How does a small helical protein grip a surface where greasy and polar groups sit side by side? Covering hydrocarbon is usually favorable, but a polar group that loses its water needs a new hydrogen-bonding partner. That is the problem posed by this surface-adhesin E family protein from Acinetobacter, whose site mixes strands, loops and a stretch of helix. The binder is a 69-residue minibinder. Every structure and binding effect here comes from computation, with nothing measured.

The target, possibly one domain of the full protein: MNFKNVLILSICGLISTNSFSESNWELIGKNEVGVYYEIKPDSISSINQSYPRATHKAWIKSVVVEDKIQDGLAVGDYNLSLMYFDCENNTLGVKSSTNYVKQKNGTVKNILLTSYLSSMFDVIPGSIGNVVYDRVCN

The starting binder: RESRRERRRRILRQIEELMSAEEPPSEAVYSRALKRAVDLFDDDDEELREALERLVFALVQAKMSSPAQ

Predicted complex (target, then binder):
Amino acid sequence: MNFKNVLILSICGLISTNSFSESNWELIGKNEVGVYYEIKPDSISSINQSYPRATHKAWIKSVVVEDKIQDGLAVGDYNLSLMYFDCENNTLGVKSSTNYVKQKNGTVKNILLTSYLSSMFDVIPGSIGNVVYDRVCN
Amino acid sequence: RESRRERRRRILRQIEELMSAEEPPSEAVYSRALKRAVDLFDDDDEELREALERLVFALVQAKMSSPAQ
Repeated sequence: MNFKNVLILSICGLISTNSFSESNWELIGKNEVGVYYEIKPDSISSINQSYPRATHKAWIKSVVVEDKIQDGLAVGDYNLSLMYFDCENNTLGVKSSTNYVKQKNGTVKNILLTSYLSSMFDVIPGSIGNVVYDRVCN
Repeated sequence: RESRRERRRRILRQIEELMSAEEPPSEAVYSRALKRAVDLFDDDDEELREALERLVFALVQAKMSSPAQ
């Protein structure tokens, strides 16, 4: 399986820049262990996928604000995940996930964790997944 | 000293044990297992790749199931 970067291309040039947002992240939640969750609202889009079924996708960013877990991520490290959602059946899943880890030399190492959507899982009430799902599916 | 092949077998066994547990392990347990498996990653190792994908699925599910504040 080949891993491919998923890039959102910014369009520059003849299109008016005051009507086009190149990047914005909306804070939508935090968990008990110091991770903040953000969504890119202009990445929310409809899809028609059958297996597993999904109706929407969106980019989700999680940022370590407080290092309470021994997981190899430090304050300021973040994850970008392309999440898939079934707004009819109350499920979500991950298609692509990459950790971005600041190195001692000041560069950021990207570590691709997956580029494969294997299945979907249920939205749990009161969870981070619930917050994310509601924002995407309304 | 443990060879790379022996370490690979041990890590694959550890992943299977985590995936078969009666109670799902914590997010931190999944994260540490993932870090060890990523350190062994080899593009040609389909079995390890599949195990990594199962770990990532479980980790994301654990993160998305955690309580929101």

Each variant mutates the binder and is compared with the template, the best design so far.

What happens on changing glutamate 53 to glutamine? The ranking stays about the same. In the binder's third helix, Glu53 rests against the target's Tyr116, whereas Gln53 only grazes the target's Leu113, Thr114 and Ser115. The charge seems dispensable here, but the mutation is not kept.

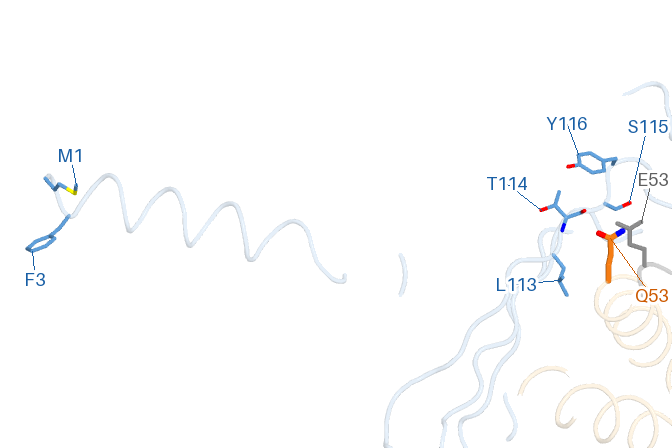
Glutamate 53 to glutamine near the target's Leu113, Thr114, Ser115 and Tyr116, with the old side chain gray, the new one orange and target residues blue. The close-ups each come from a single predicted structure, whose polar contacts are dashed; the description keeps to bonds found in a majority of the models.

How about valine 60 to isoleucine, further along that helix? Predicted binding is essentially unchanged. Val60 lies against the target's Val94 and Phe121, and Ile60 retains only Val94. This greasy spot apparently accepts an extra carbon without rewarding it.

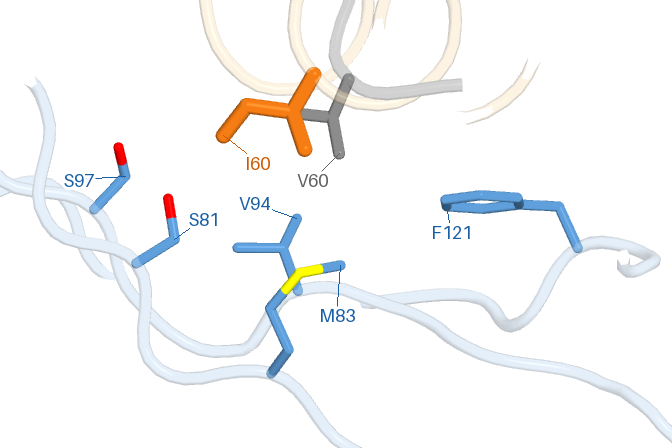
Valine 60 to isoleucine, with the target's Met83, Val94 and Phe121.

What does glutamine 61 to tyrosine do? It comes out level with the template. Both side chains lean on the target's Phe121, so the aromatic ring finds no new partner.

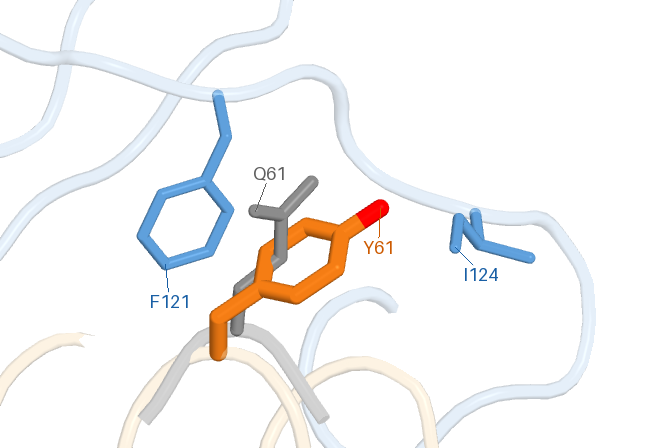
Glutamine 61 to tyrosine beside the target's Phe121 and Ile124.

And valine 56 to threonine? This mutation is predicted to stabilize the complex. Val56, in the third helix, touches the target's Leu113 and Thr114. Threonine has nearly the same shape, with a hydroxyl replacing a methyl, and it holds on to Leu113 while hydrogen bonding to the target's Asn99. Serving both a greasy and a polar neighbor is the likely advantage. The binder's Asp39 also gains hydrogen bonds to the target's Gln103 and Lys109. This variant becomes the template.

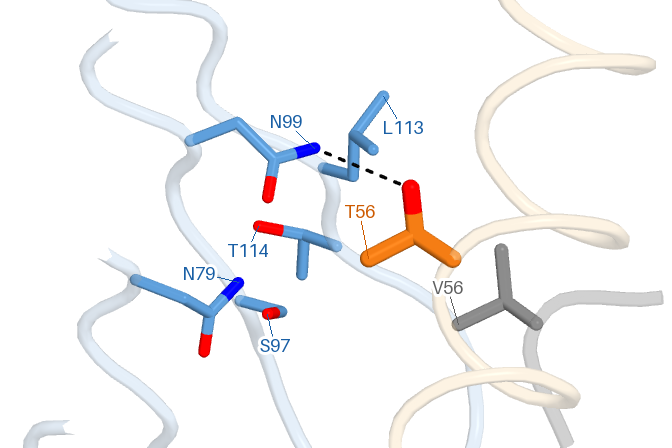
Valine 56 to threonine, with the target's Asn99, Leu113 and Thr114.

What if lysine 63 to glutamine is combined with methionine 64 to valine? The pair makes little difference to the prediction. Either residue at 63 lies against the target's Tyr37. Met64, at the end of the third helix, reaches into a pocket formed by the target's Tyr37, Met83, Leu92, Phe121, Ile128 and Gly129. The shorter valine packs only against Leu92, though its backbone still hydrogen bonds to the target's Ser127 and Gly129. Losing so much packing at no evident cost is surprising, and the template stays.

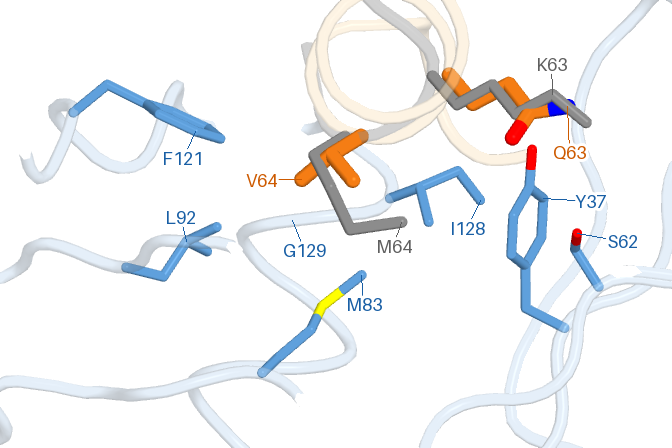
Lysine 63 to glutamine and methionine 64 to valine, with the target's Tyr37, Met83, Leu92 and Phe121.

How does lysine 35 to valine fare alongside valine 60 to threonine? The variant ranks worse. Lys35, in the binder's second helix, stretches across the target's Gly72, Leu73 and Val101, and valine falls short of Val101. Thr60 keeps the target's Val94 but loses Met83, and its hydroxyl gains no bond to the target. Either shorter reach or misplaced polarity could be responsible.

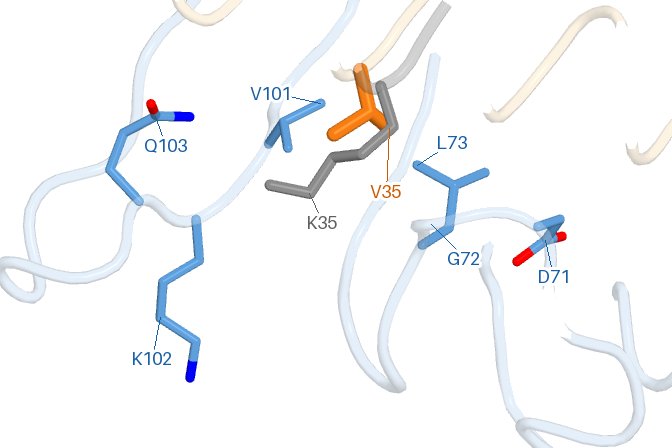
Lysine 35 to valine, with the target's Gly72, Leu73 and Val101.

What comes of serine 31 to histidine plus glutamate 53 to tryptophan? The prediction hardly moves. In the second helix, position 31 trades a hydrogen bond with the target's Asp71 for one with Asp77. Trp53 spreads over the target's Val94, Leu113, Thr114 and Ser115, but gives up the glutamate's bond to the Ser115 backbone. The binder's Lys35 gains a salt bridge to Asp77 while leaving Gly72 and Leu73. Gains and losses may simply cancel.

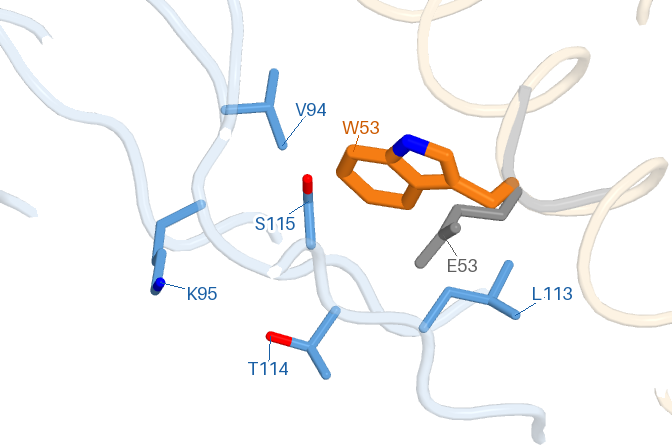
Glutamate 53 to tryptophan, with the target's Val94, Leu113, Thr114 and Ser115.

What about glutamate 27 to phenylalanine with phenylalanine 41 to serine? Together they are expected to hurt. Position 27, in the second helix, only skims the target's Asn31 and Val33 with either side chain. In the loop after that helix, Ser41 preserves a backbone hydrogen bond to the target's Lys109 but loses the ring's contact with the target's Ile111. Uncovering that isoleucine is a plausible cost, though the two mutations cannot be separated.

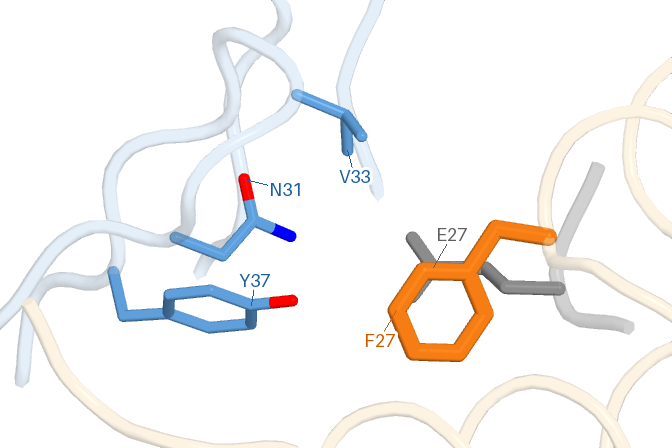
Glutamate 27 to phenylalanine near the target's Asn31, Val33 and Tyr37.

What is the effect of methionine 64 to histidine? It is predicted to destabilize the complex severely. Histidine still touches the target's Met83 and Phe121, but loses the rest of the pocket packing and the backbone bond to Ser127, and the whole binder shifts. Since the variant with valine also lost packing yet held its rank, the likelier trouble is a rigid, polar ring in a hydrophobic hollow.

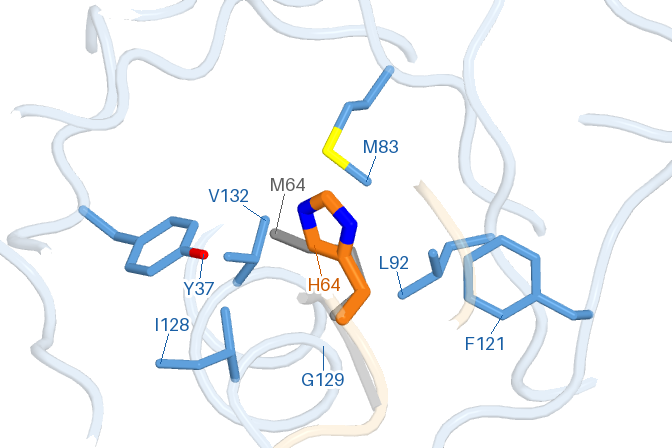
Methionine 64 to histidine among the target's Tyr37, Met83, Leu92, Phe121 and Ile128.

Where does valine 60 to methionine, paired with serine 66 to tyrosine, land? It comes out far behind in the prediction. Met60 keeps the target's Val94 but loses Met83. In the binder's tail, Tyr66 makes the same backbone bond to the target's Ile128 as serine did. Further away, the binder's Asp39 and Glu53 lose hydrogen bonds to the target. The added bulk may disturb how the binder sits, but the local contacts do not explain so large a drop.

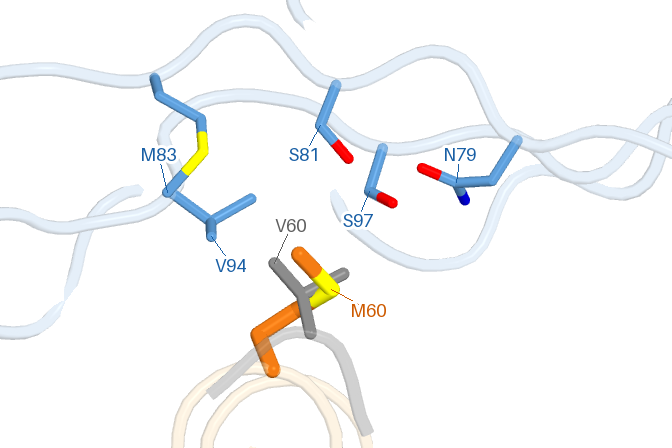
Valine 60 to methionine, with the target's Ser81, Met83 and Val94.

What happens when proline 25 to tyrosine accompanies glutamate 53 to glutamine? The combination is predicted to boost binding. Position 25, in a binder loop, has no lasting contact with the target before or after. Gln53 stays against the target's Leu113, lets go of Ser115, and bonds to the backbone of Thr114 instead of Ser115. The second helix also resettles: Glu27 now engages the target's Asn31 and Val33, and Ser31 moves from the target's Asp71 to Ile69. Replacing proline could free the nearby backbone, but Gln53 alone was neutral only on an earlier template, so neither mutation can claim the credit. Both join Thr56 in the new template.

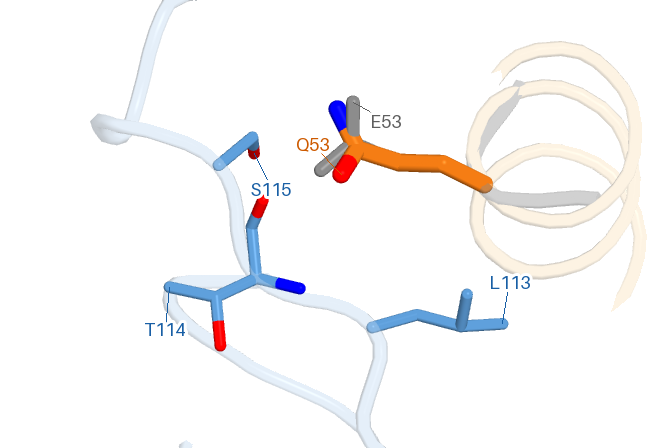
Glutamate 53 to glutamine, with the target's Leu113, Thr114 and Ser115.

How does the template respond to phenylalanine 57 to leucine with valine 60 to phenylalanine? The variant ranks worse. In the third helix, Phe57 covers the target's Val94 and Ser115, while Leu57 touches Phe121 instead. Phe60 keeps the target's Met83 and Val94 and adds Leu92, Gly93 and Phe121. Meanwhile the binder's Glu27 and Ser31 lose some of their contacts. Broader packing at one position evidently need not improve the overall fit.

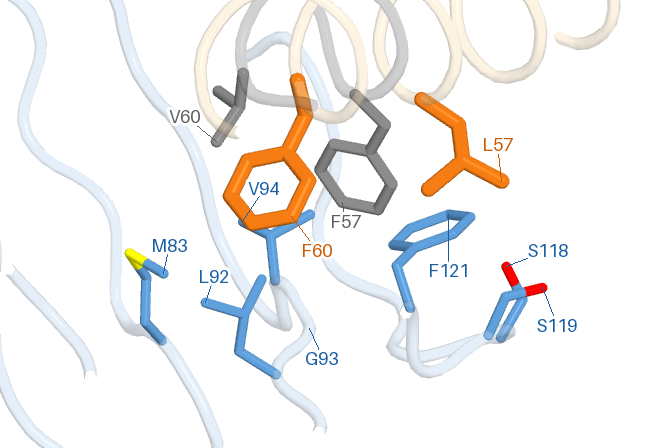
Phenylalanine 57 to leucine and valine 60 to phenylalanine, with the target's Met83, Leu92, Val94 and Phe121.

What does lysine 35 to threonine do by itself? It is predicted to diminish binding sharply. Threonine keeps lysine's contact with the target's Gly72 and even adds Leu73, but the binder's Ser31 loses its hold on the target's Ile69 and the Leu73 backbone. A short, branched residue suits helices less well than lysine, and the positive charge near an acidic target loop is gone. Both may matter, as the contacts alone hardly account for the size of the loss.

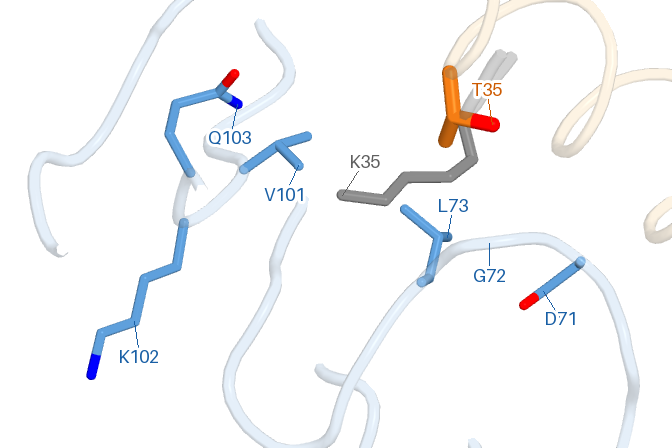
Lysine 35 to threonine, with the target's Asp71, Gly72 and Leu73.

And phenylalanine 57 to histidine together with valine 60 to glycine? This pair ranks far worse. Both original residues press on the target's Val94, with Phe57 also on Ser115 and Val60 on Met83. Their replacements merely brush the surface. The hydrophobic patch probably loses its cover, and glycine may loosen the helix too.

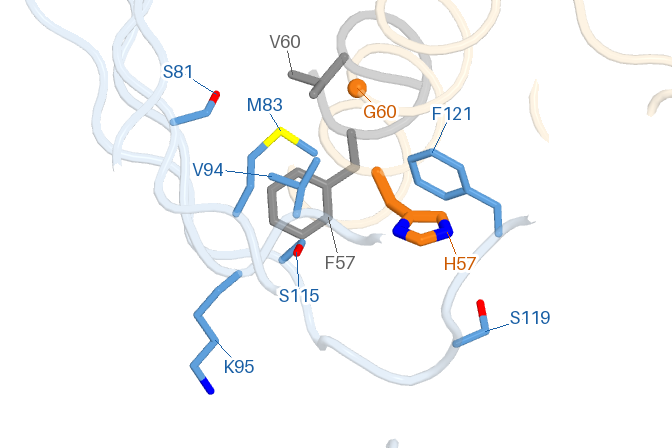
Phenylalanine 57 to histidine and valine 60 to glycine, with the target's Met83, Val94, Ser115 and Phe121.

What follows from serine 65 to glutamine? Predicted binding holds steady. At the tip of the third helix, serine scarcely reaches the target's Ile124 and Ser127, while the longer glutamine settles against Ile124. This peripheral contact seems to add little, and it is not carried forward.

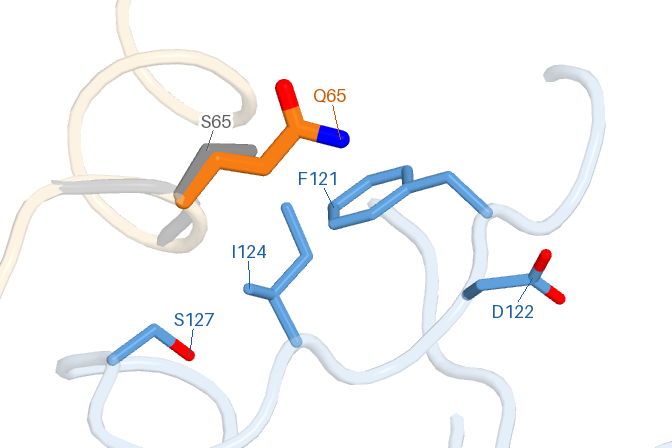
Serine 65 to glutamine near the target's Ile124 and Ser127.

How much does glutamate 27 to glutamine matter? It is expected to hurt. Gln27 keeps the hydrogen bond to the target's Asn31 but slips off Val33, and the binder's Ser31 and Arg32 lose bonds to the backbone of the target's Leu73 and Gln70. The carboxylate may help position the second helix, although no salt bridge is seen.

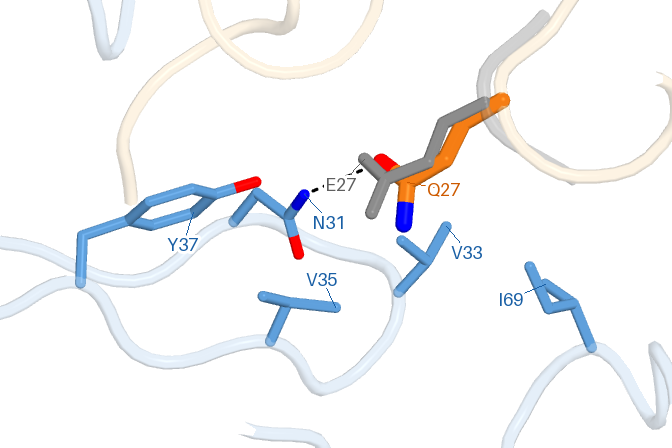
Glutamate 27 to glutamine, with the target's Asn31, Val33 and Ile69.

What about arginine 32 to histidine with glutamine 69 to isoleucine? The two leave the ranking much as it was. In the second helix, His32 keeps the target's Asp71 but loses arginine's contacts with Ile69 and Gln70. At the binder's end, the isoleucine retains the backbone bond to the target's Lys30 and the packing on Asn31 and Glu32, and now leans on Lys30 too. That backbone bond needs no particular side chain, which may explain some of the tolerance.

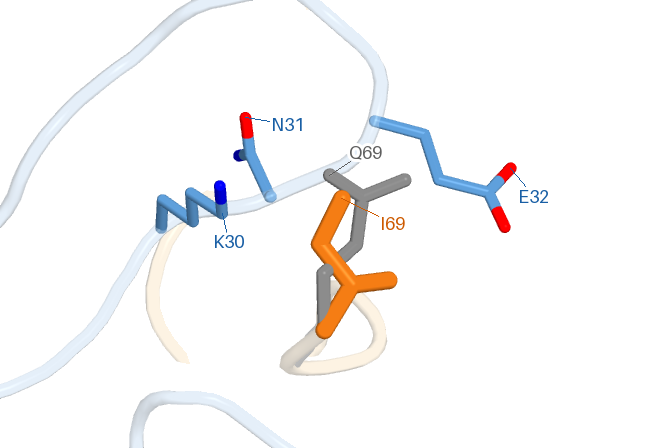
Glutamine 69 to isoleucine beside the target's Lys30, Asn31 and Glu32.

How does lysine 35 to histidine compare? It falls behind in the prediction. His35 leaves the target's Gly72 for Ala74 and Val101 and hydrogen bonds to Asp77, but the binder's Glu27, Ala28 and Ser31 lose packing on the target's Val33 or Ile69. Like valine and threonine, histidine lacks lysine's flexible reach and dependable charge, and the new bond apparently cannot compensate.

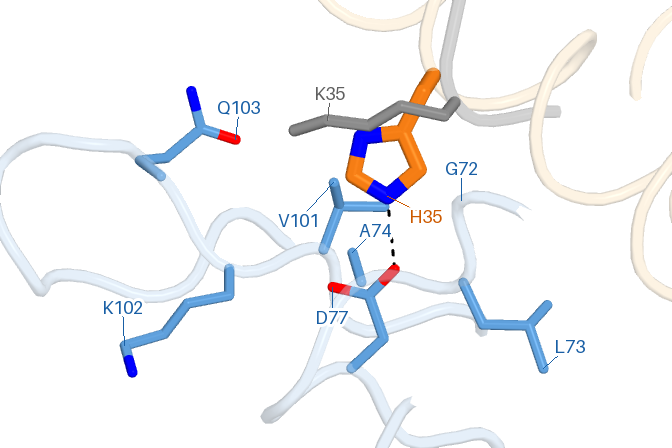
Lysine 35 to histidine, with the target's Gly72, Ala74, Asp77 and Val101.

The best design overall carries proline 25 to tyrosine, glutamate 53 to glutamine and valine 56 to threonine. It ranks far better than the start, and its interface is predicted with confidence.

Its sequence: RESRRERRRRILRQIEELMSAEEPYSEAVYSRALKRAVDLFDDDDEELREALQRLTFALVQAKMSSPAQ

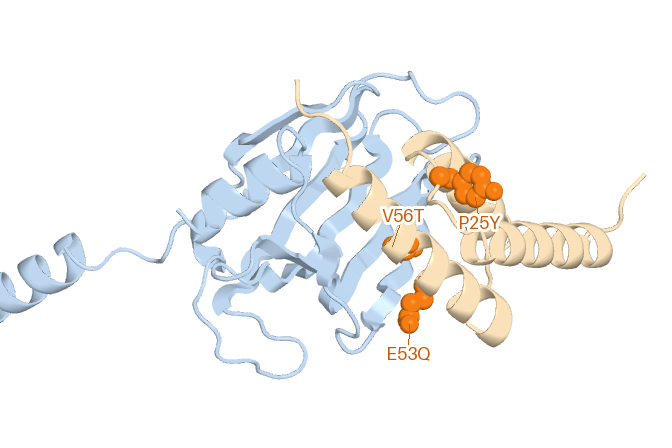
The final complex, with the target pale blue, the binder pale orange and the side chains that differ from the start as orange spheres.

So what does this target want? The predictions favor hydrophobic cover for its Met83, Leu92, Val94 and Phe121, supplied by the binder's Phe57, Val60 and Met64. Position 60 does best with valine or isoleucine, and every variant with a polar, tiny or bulkier residue there ranks lower, though each has a second mutation. Position 64 appears to need a nonpolar side chain. At the border of this patch, a small hydroxyl-bearing residue at 56 can satisfy the target's Asn99 while still touching Leu113.

On the second helix, the predictions favor a long, positive lysine at 35 and, on the later template, a negative glutamate at 27. Phe41 over the target's Ile111 is probably worth keeping, as are the tail's backbone bonds to the target's Lys30, Gly126 and Ile128. Tyr25 and Gln53 are favored as a pair, while positions 61 and 65 seem forgiving. The changes to avoid are histidine in the pocket at 64, stripping the packing from 57 and 60 together, and shortening Lys35, even when the replacement offers a new contact.